The target is the mitochondrial 10 kDa heat shock protein.

Target sequence: MATKLKSAKSIVPLLDRILVQRIKADTKTASGIFLPEKSVEKLSEGRVISVGKGGYNKEGKLAQPSVAVGDRVLLPAYGGSNIKVGEEEYSLYRDHELLAIIKE

Starting nanobody, numbered sequentially along the chain: QVQLVESGGGSVQAGGSLRLSCAASGSTISRYTMGWFRQAPGKEREGVAALSGGFGKTYYANSVKGRFTVSLDNAKNTVYLQMNSLKPEDTALYYCAALRIYFPDDIDPEDVDYWGQGTQVTVSA

Predicted structure:
């Protein structure tokens, strides 16, 4: 049996890739009624768990990612590469695929 | 390339206080999880405290909770470790560290991307 990944620490993003843990939006209404799946699709957020060293530009220089460890980010509706580590779900994105940093 | 330079170590009697500083160059500390590690003679390097600059989340080892406080000054690109109520068992070489990974529970030396050279803290009985 291969050793199960003990955490997201075992995933080291290459180049400008960003490892993100998804944050689910609240699906309940004020009355406690569960919202349909379609009504929650417009909000997708994540927390940046780790960042790659960055991507190389045409001149061979390393360009750092636009986000930093711990950032809260707005995610696109589609895309990313999904990874399950135990019960937790993560997604890998290229830097340019992230939509925004959400300031707290 | 990030360079980290610690300062503020020294000798103090038990019950005293010290404040360590770690000045960073080559990148902005808010892009990293900034941590403090220590290594006592004959022991392995252990995590002491950490702070994620992007979210402000902190971590403290159980042995230092309530006594140590980690903070940062983005304008000076510097992270601090305020150490109060020092005990002889806090005697160690203290290292500043930068990590490109966020962990809410603890920090491991194996995950460190950049190390400082360390500053000695000695607490006499």
């Amino acid at each position: 049996m291969a050793t199960k990944l003990k955490s997201a620490k075992s995933i080291v993003p290459l180049l400008d890739r960003i490892l993100v843990q998804r944050i689910k939006a609240d699906t309940k209404t004020a009355s406690g009624i569960f919202l349909p799946e379609k009504s929650v699709e417009k909000l997708s957020e994540g927390r940046v768990i780790s960042v790659g060293k960055g991507g190389y530009n045409k001149e061979g220089k390393l360009a750092q990612p636009s986000v930093a460890v711990g950032d809260r980010v707005l995610l696109p509706a589609y895309g990313g590469s999904n990874i399950k580590v135990g019960e937790e779900e993560y997604s890998l994105y290229r830097d340019h695929e992230l939509l925004a940093i959400i300031k707290e | 390339q990030v360079q980290l330079v610690e300062s503020g170590g020294g000798s103090v009697q038990a019950g005293g206080s010290l404040r360590l500083s770690c000045a960073a160059s080559g990148s902005t500390i808010s892009r990293y999880t900034m941590g403090w590690f220590r290594q006592a003679p004959g022991k392995e390097r252990e995590g002491v405290a950490a702070l994620s600059g992007g979210f402000g989340k902190t971590y403290y080892a159980n042995s230092v909770k309530g006594r140590f406080t980690v903070s940062l000054d983005n304008a000076k690109n510097t992270v601090y470790l305020q150490m109060n109520s020092l005990k002889p068992e806090d005697t160690a070489l203290y290292y500043c560290a930068a990590l490109r990974i966020y962990f809410p529970d603890d920090i491991d030396p194996e995950d460190v991307d950049y190390w400082g050279q360390g500053t000695q803290v000695t607490v006499s009985a």

Every structure and every effect on binding described here is a computed prediction, not a measurement.

## I101L

Ile101, in the binder's CDR3, rests against the target's Lys9, Ile49 and Ser50. Does moving its side-chain branch, with I101L, make a difference?

Result: The variant ranks about level, and the starting design remains the reference. Leu101 only brushes target Ile49, Ser50 and Val69, so isoleucine's exact fit seems dispensable.

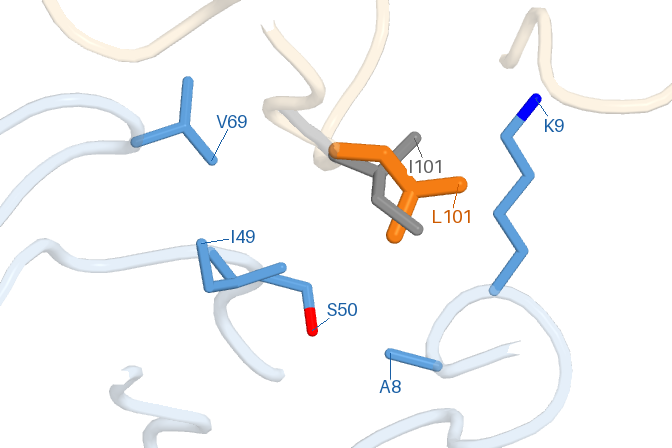
I101L beside target Lys9, Ile49 and Ser50, with the old side chain gray, the new one orange and target residues blue. Throughout, dashed lines are the polar contacts of just the one model drawn; the text goes by what most predictions agree on, which may be fewer bonds.

## I101D

The same Ile101 meets both the positive Lys9 and the nonpolar Ile49 of the target. How does a negative charge, I101D, fare between them?

Result: The calculation disfavors it and finds no reliable placement for the binder. Stripping water from a carboxylate beside Ile49 may cost more than attraction to Lys9 returns.

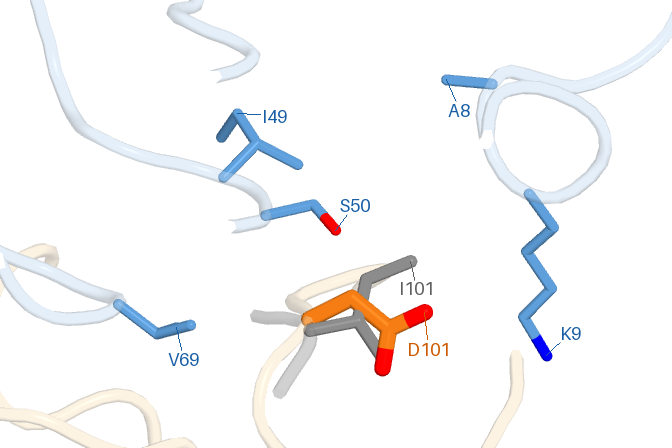
I101D with target Lys9, Ile49, Ser50 and Val69.

## D111E

Asp111 in CDR3 forms a salt bridge with target Lys9. What happens when D111E keeps the charge and adds a carbon?

Result: This variant ranks lower, and its docking is uncertain. Charge alone is apparently not enough here, though no contacts explain the drop.

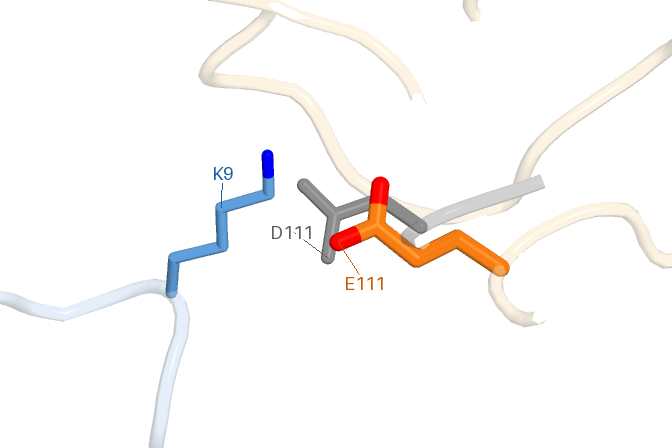
D111E next to target Lys9.

## R31L

Arg31 in CDR1 lies against target Gln64 and Ala68, and hydrogen-bonds to Gln64 and the Pro65 backbone. What does the nonpolar swap R31L do?

Result: It ranks higher and becomes the reference. Leu31 keeps the packing and trades those hydrogen bonds for one between its backbone and that of target Val69. A shorter side chain plausibly lets the main chains draw together.

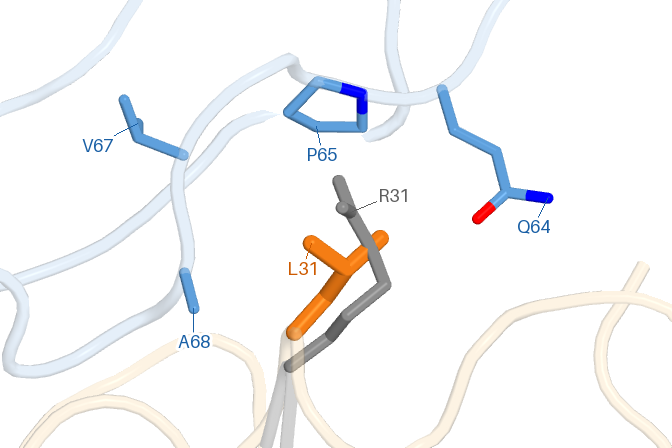
R31L among target Gln64, Pro65, Val67 and Ala68.

## L31F and D111Y

Binder Leu31 now meets target Gln64, Ala68 and Val69, while binder Asp111 pairs with target Lys9. What if both turn aromatic, through L31F and D111Y?

Result: The ranking hardly moves, and neither swap is kept. Phe31 still covers Gln64 and Ala68 without the backbone bond to Val69, and Tyr111 leans on Lys9 without a salt bridge. Ring packing may offset those losses, but the two effects cannot be separated.

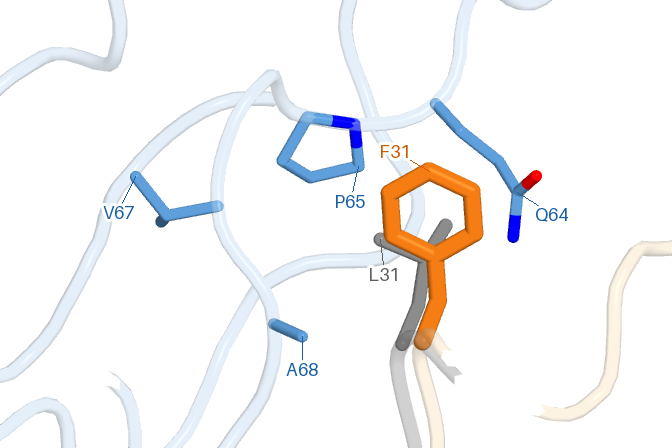
L31F with target Gln64, Pro65, Val67 and Ala68.

## T33D and D108W

Thr33 in CDR1 grazes target Val69, and Asp108 in CDR3 grazes target Lys9. How do these marginal positions respond to T33D and D108W?

Result: The pair ranks far worse, with no trustworthy model of the complex. Either a charge near nonpolar Val69 or a bulky ring replacing an acid near Lys9 could be responsible.

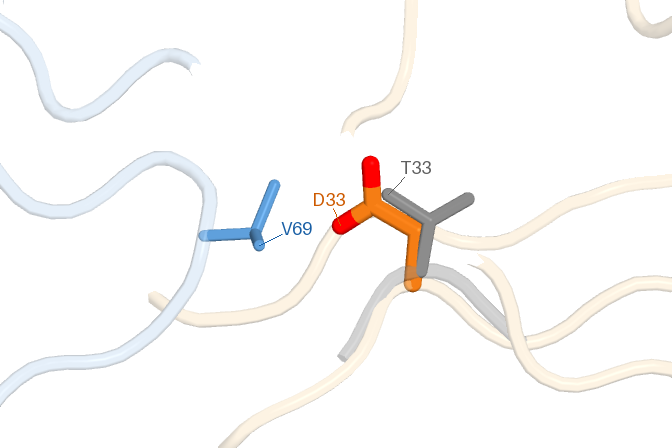
T33D near target Val69, with the variant laid onto the earlier design's pose.

## F55I and R100K

Phe55 in CDR2 sits against target Arg47 and Gly70. Arg100 in CDR3 runs along target Val51, Gly52 and Lys53, hydrogen-bonding to the Val51 backbone. What comes of F55I with R100K, each preserving its chemical class?

Result: The variant is disfavored. Ile55 shifts to target Asp71 and Glu104, and Lys100 loses the Val51 bonds, only skimming Ile49, Ser50 and Val69. Binder Ser27 also loses its bond to target Gln64, and binder Ile101 its packing on target Ser50. Losing the Val51 anchor is a plausible cause, though neither swap is tested alone.

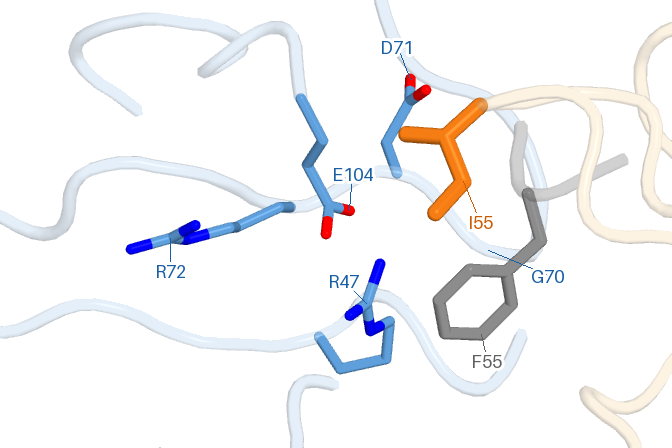
F55I amid target Arg47, Gly70, Asp71 and Glu104.

## G26A

Gly26 in CDR1 scarcely reaches target Gln64. Does adding a methyl group, G26A, matter?

Result: It ranks lower, and the prediction settles on no clear binding mode. So faint a contact explains little, but the loop may need a backbone shape that glycine adopts more easily.

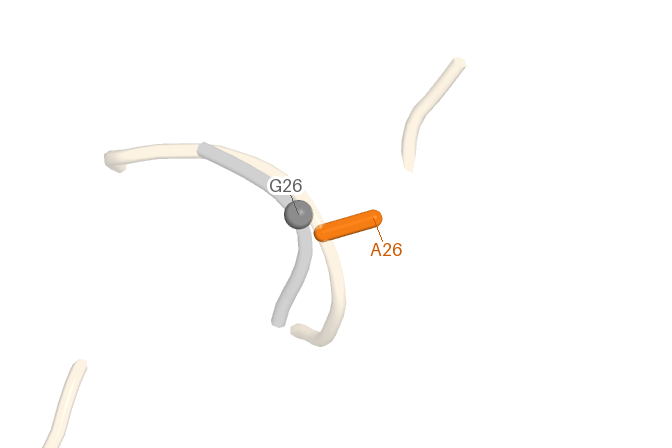
G26A, with no target residue close enough to be drawn.

## S52F

Ser52 in CDR2 makes only glancing contact with target Val69 in the reference. What does a large ring, S52F, bring?

Result: The two designs rank alike, so serine stays. Phe52 makes the same glancing contact, suggesting that its extra surface goes unused.

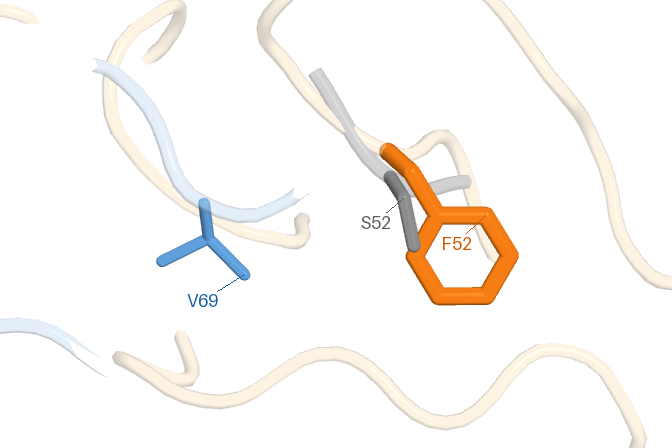
S52F beside target Val69.

## S52R and G53E

Binder Ser52 and Gly53 both sit at the fringe of target Val69. What if S52R and G53E place opposite charges there?

Result: The calculation strongly disfavors this variant and cannot dock it with confidence. Since position 52 accepts phenylalanine, bulk there is a less likely cause than the charges or the loss of glycine's flexibility.

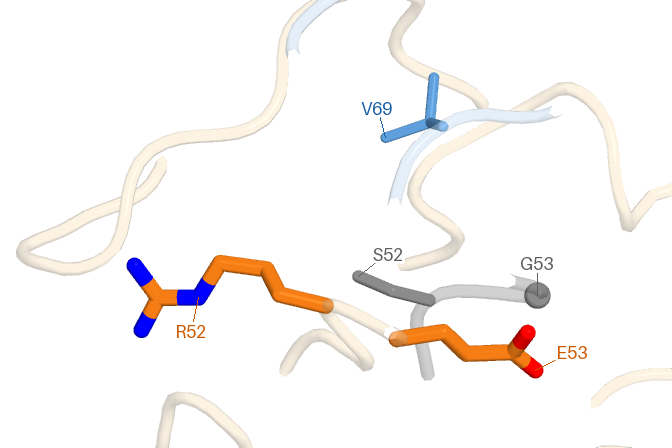
S52R and G53E near target Val69.

## Y32H

Tyr32 in CDR1 lightly touches target Val69. How does the smaller, more polar ring of Y32H compare?

Result: Histidine ranks worse, leaving the binder's position in doubt. The light contact does not account for this, but tyrosine's larger ring may support the loop.

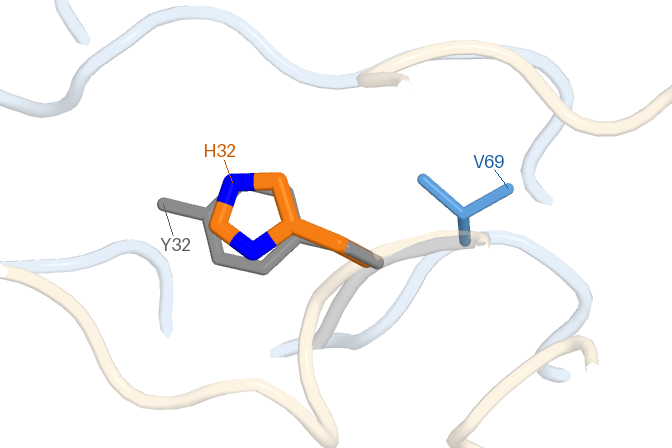
Y32H with target Val69.

## T33I and F103W

Binder Thr33 is just within reach of target Val69, and Phe103 in CDR3 leans on target Lys9. What follows when T33I and F103W add nonpolar bulk?

Result: The variant ranks far lower and yields no dependable complex. Crowding is possible at either site. Both variants that replace Thr33 fare badly, but each carries a second swap that could be to blame.

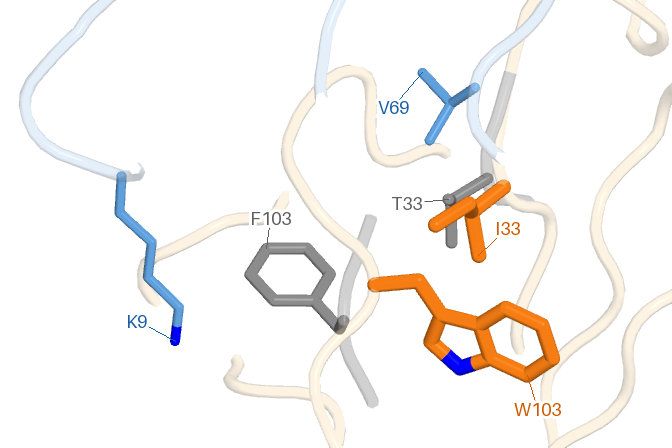
F103W and T33I with target Lys9 and Val69.

## G54S and F55W

In CDR2, Gly54 skims target Ala68, and Phe55 rests on target Arg47 and Gly70. How does the loop take to enlarging both, with G54S and F55W?

Result: This pair ranks worse, and its bound arrangement is unresolved. Serine might restrict the turn, or tryptophan might be too large for the surface.

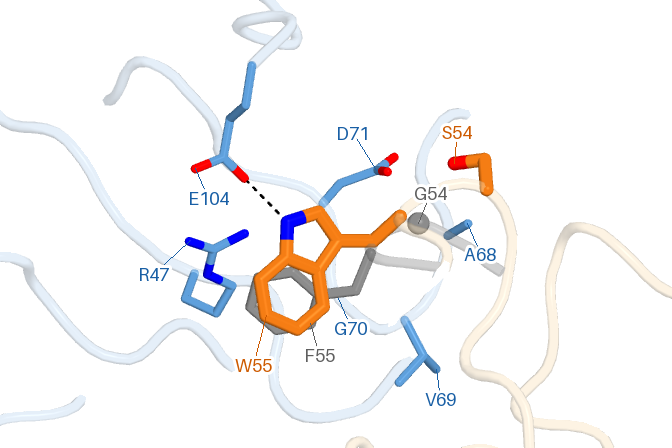
F55W and G54S facing target Arg47, Ala68, Val69 and Gly70.

## S30D and D111W

Ser30 in CDR1 hardly meets target Ala68, while binder Asp111 holds its salt bridge to target Lys9. Where do S30D and D111W leave the design?

Result: It ranks lower. Asp30 stays marginal, and Trp111 lies against Lys9, which now pairs with binder Asp105. Binder Ser52 gains a bond to the target Val69 backbone as Leu31 loses its own. In CDR3, Ile101 loses packing on target Lys9, Tyr102 loses it on target Ile49, and Arg100 nears the like charge of target Lys53. These scattered changes suggest a less favorable seating of the whole binder.

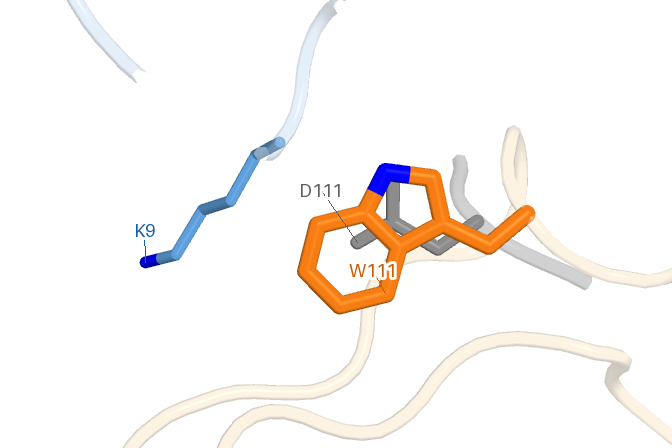
D111W beside target Lys9.

## S27L

Ser27 in CDR1 hydrogen-bonds to target Gln64. What happens when S27L replaces its hydroxyl with a branched hydrocarbon?

Result: The variant ranks far higher and becomes the reference. Leu27 only grazes Gln64, but binder Thr28 and Tyr32 now hydrogen-bond to it, and Tyr32 also settles against target Val51. Binder Phe103 loses its packing on target Lys9. The benefit seems indirect, with CDR1 rearranging so that neighboring residues engage the target.

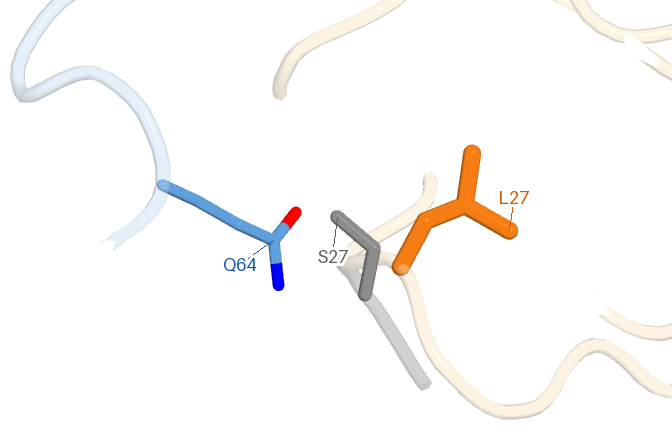
S27L near target Gln64.

## L31F

In this reference, binder Leu31 still contacts target Gln64 and Ala68 and bonds to the Val69 backbone. How does L31F fare as a single swap?

Result: It ranks far worse, with no convincing docked structure. The rearranged CDR1 may lack room for a ring, or D111Y may have masked a cost in the earlier pair. A neutral outcome in one setting need not transfer to another.

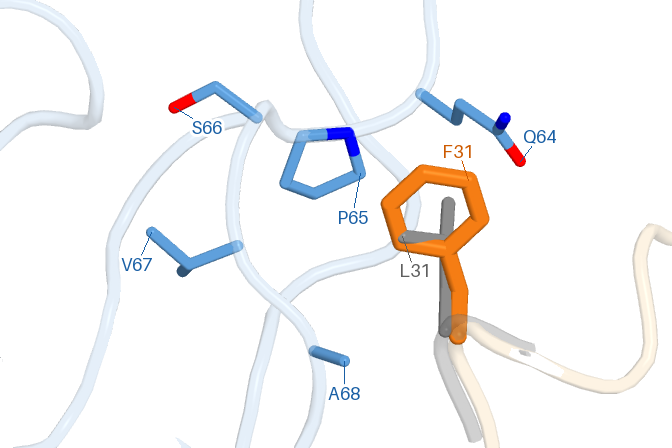
L31F alongside target Gln64 through Ala68.

## I101K

Binder Ile101 continues to lie against target Lys9, Ile49 and Ser50. What does a positive charge, I101K, do here?

Result: The ranking is essentially unchanged, and the swap is not kept. Lys101 contacts Ser50 and hydrogen-bonds to the Lys9 backbone. Unlike aspartate, lysine has a long hydrocarbon stem, which may stand in for isoleucine.

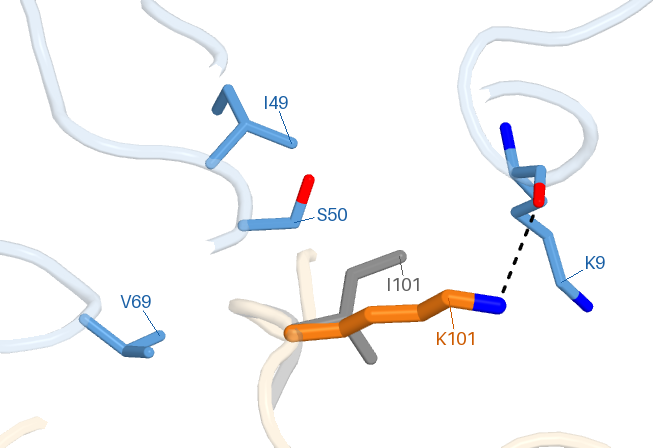
I101K among target Lys9, Ile49, Ser50 and Val69.

## Y32V

Binder Tyr32 now presses on target Val51 and hydrogen-bonds to Gln64. What is the effect of a compact nonpolar residue, Y32V?

Result: The calculation strongly disfavors it. Val32 loses both contacts and merely brushes target Val69, while binder Arg100 loses a hydrogen bond to the Val51 backbone. Tyrosine probably both bridges these parts of the target and steadies CDR3.

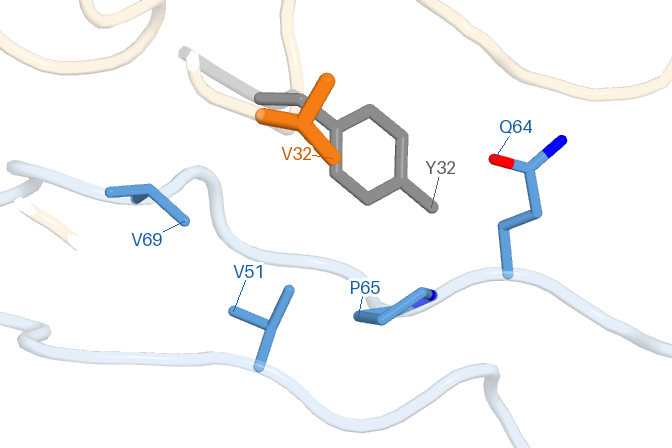
Y32V with target Val51, Gln64, Pro65 and Val69.

## F55N and I101L

Binder Phe55 now contacts target Arg47 and Glu104, and binder Ile101 contacts target Lys9, Ile49 and Ser50. What do F55N and I101L do together?

Result: The variant is favored and becomes the reference. Asn55 nestles against target Gly70, and Leu101 against Lys9 and Ile49. A small polar residue may suit the charged surroundings of position 55. However, I101L was neutral only in the starting design and is untested alone here, so the credit belongs to the pair.

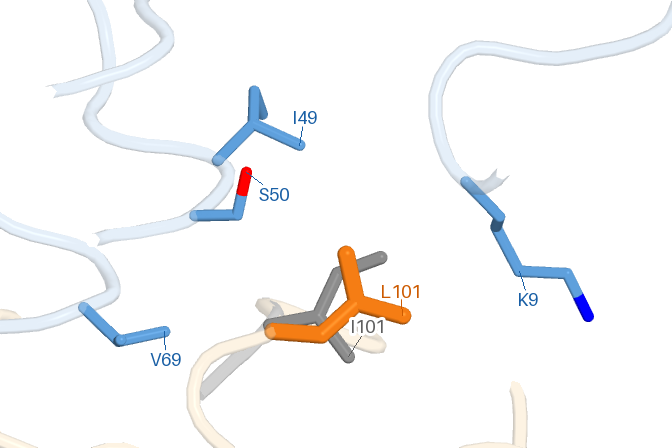
I101L with target Lys9, Ile49, Ser50 and Val69.

## What the target wants

The best design overall carries S27L, R31L, F55N and I101L. It ranks far higher than the start, and its interface is predicted with confidence.

Final sequence: QVQLVESGGGSVQAGGSLRLSCAASGLTISLYTMGWFRQAPGKEREGVAALSGGNGKTYYANSVKGRFTVSLDNAKNTVYLQMNSLKPEDTALYYCAALRLYFPDDIDPEDVDYWGQGTQVTVSA

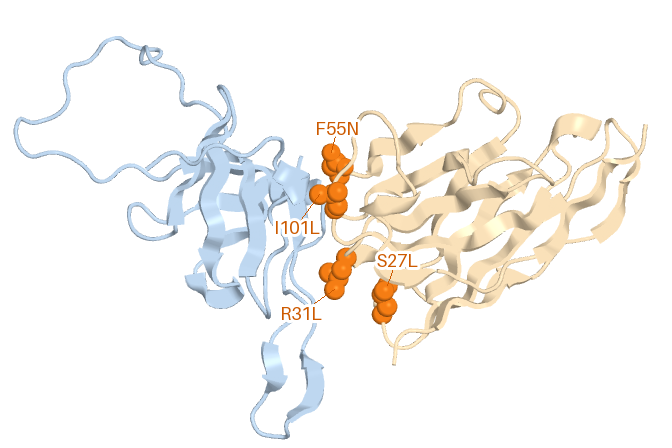
The final complex, with the target pale blue, the binder pale orange and the side chains changed from the start as orange spheres.

The predictions favor a binder whose backbone pairs with the target's. Binder Arg100 and Tyr102 bond this way to the strand residues Val51 and Ile49, and binder Leu31 and Gly54 to the loop residue Val69. Arg100 also extends along target Gly52 and Lys53, while Tyr102, never swapped, covers target Arg47, Ile49, Val69 and Gly70.

In CDR1, they favor leucine at 27 and 31 and tyrosine at 32, with Thr28 and Tyr32 hydrogen-bonding to target Gln64. Binder position 101 accepts side chains with substantial hydrocarbon, and asparagine at 55 is favored alongside Leu101. Binder Asp111 supplies a salt bridge to target Lys9, and no variant replacing it ranks higher.

On the binder, the calculation argues against aspartate at 101, glutamate at 111, alanine at 26, smaller residues at 32, and phenylalanine at 31 once Leu27 is present. Paired swaps also counsel caution, with less certainty, about replacing Arg100, Thr33 or the CDR2 glycines at 53 and 54, and about placing charges near target Val69.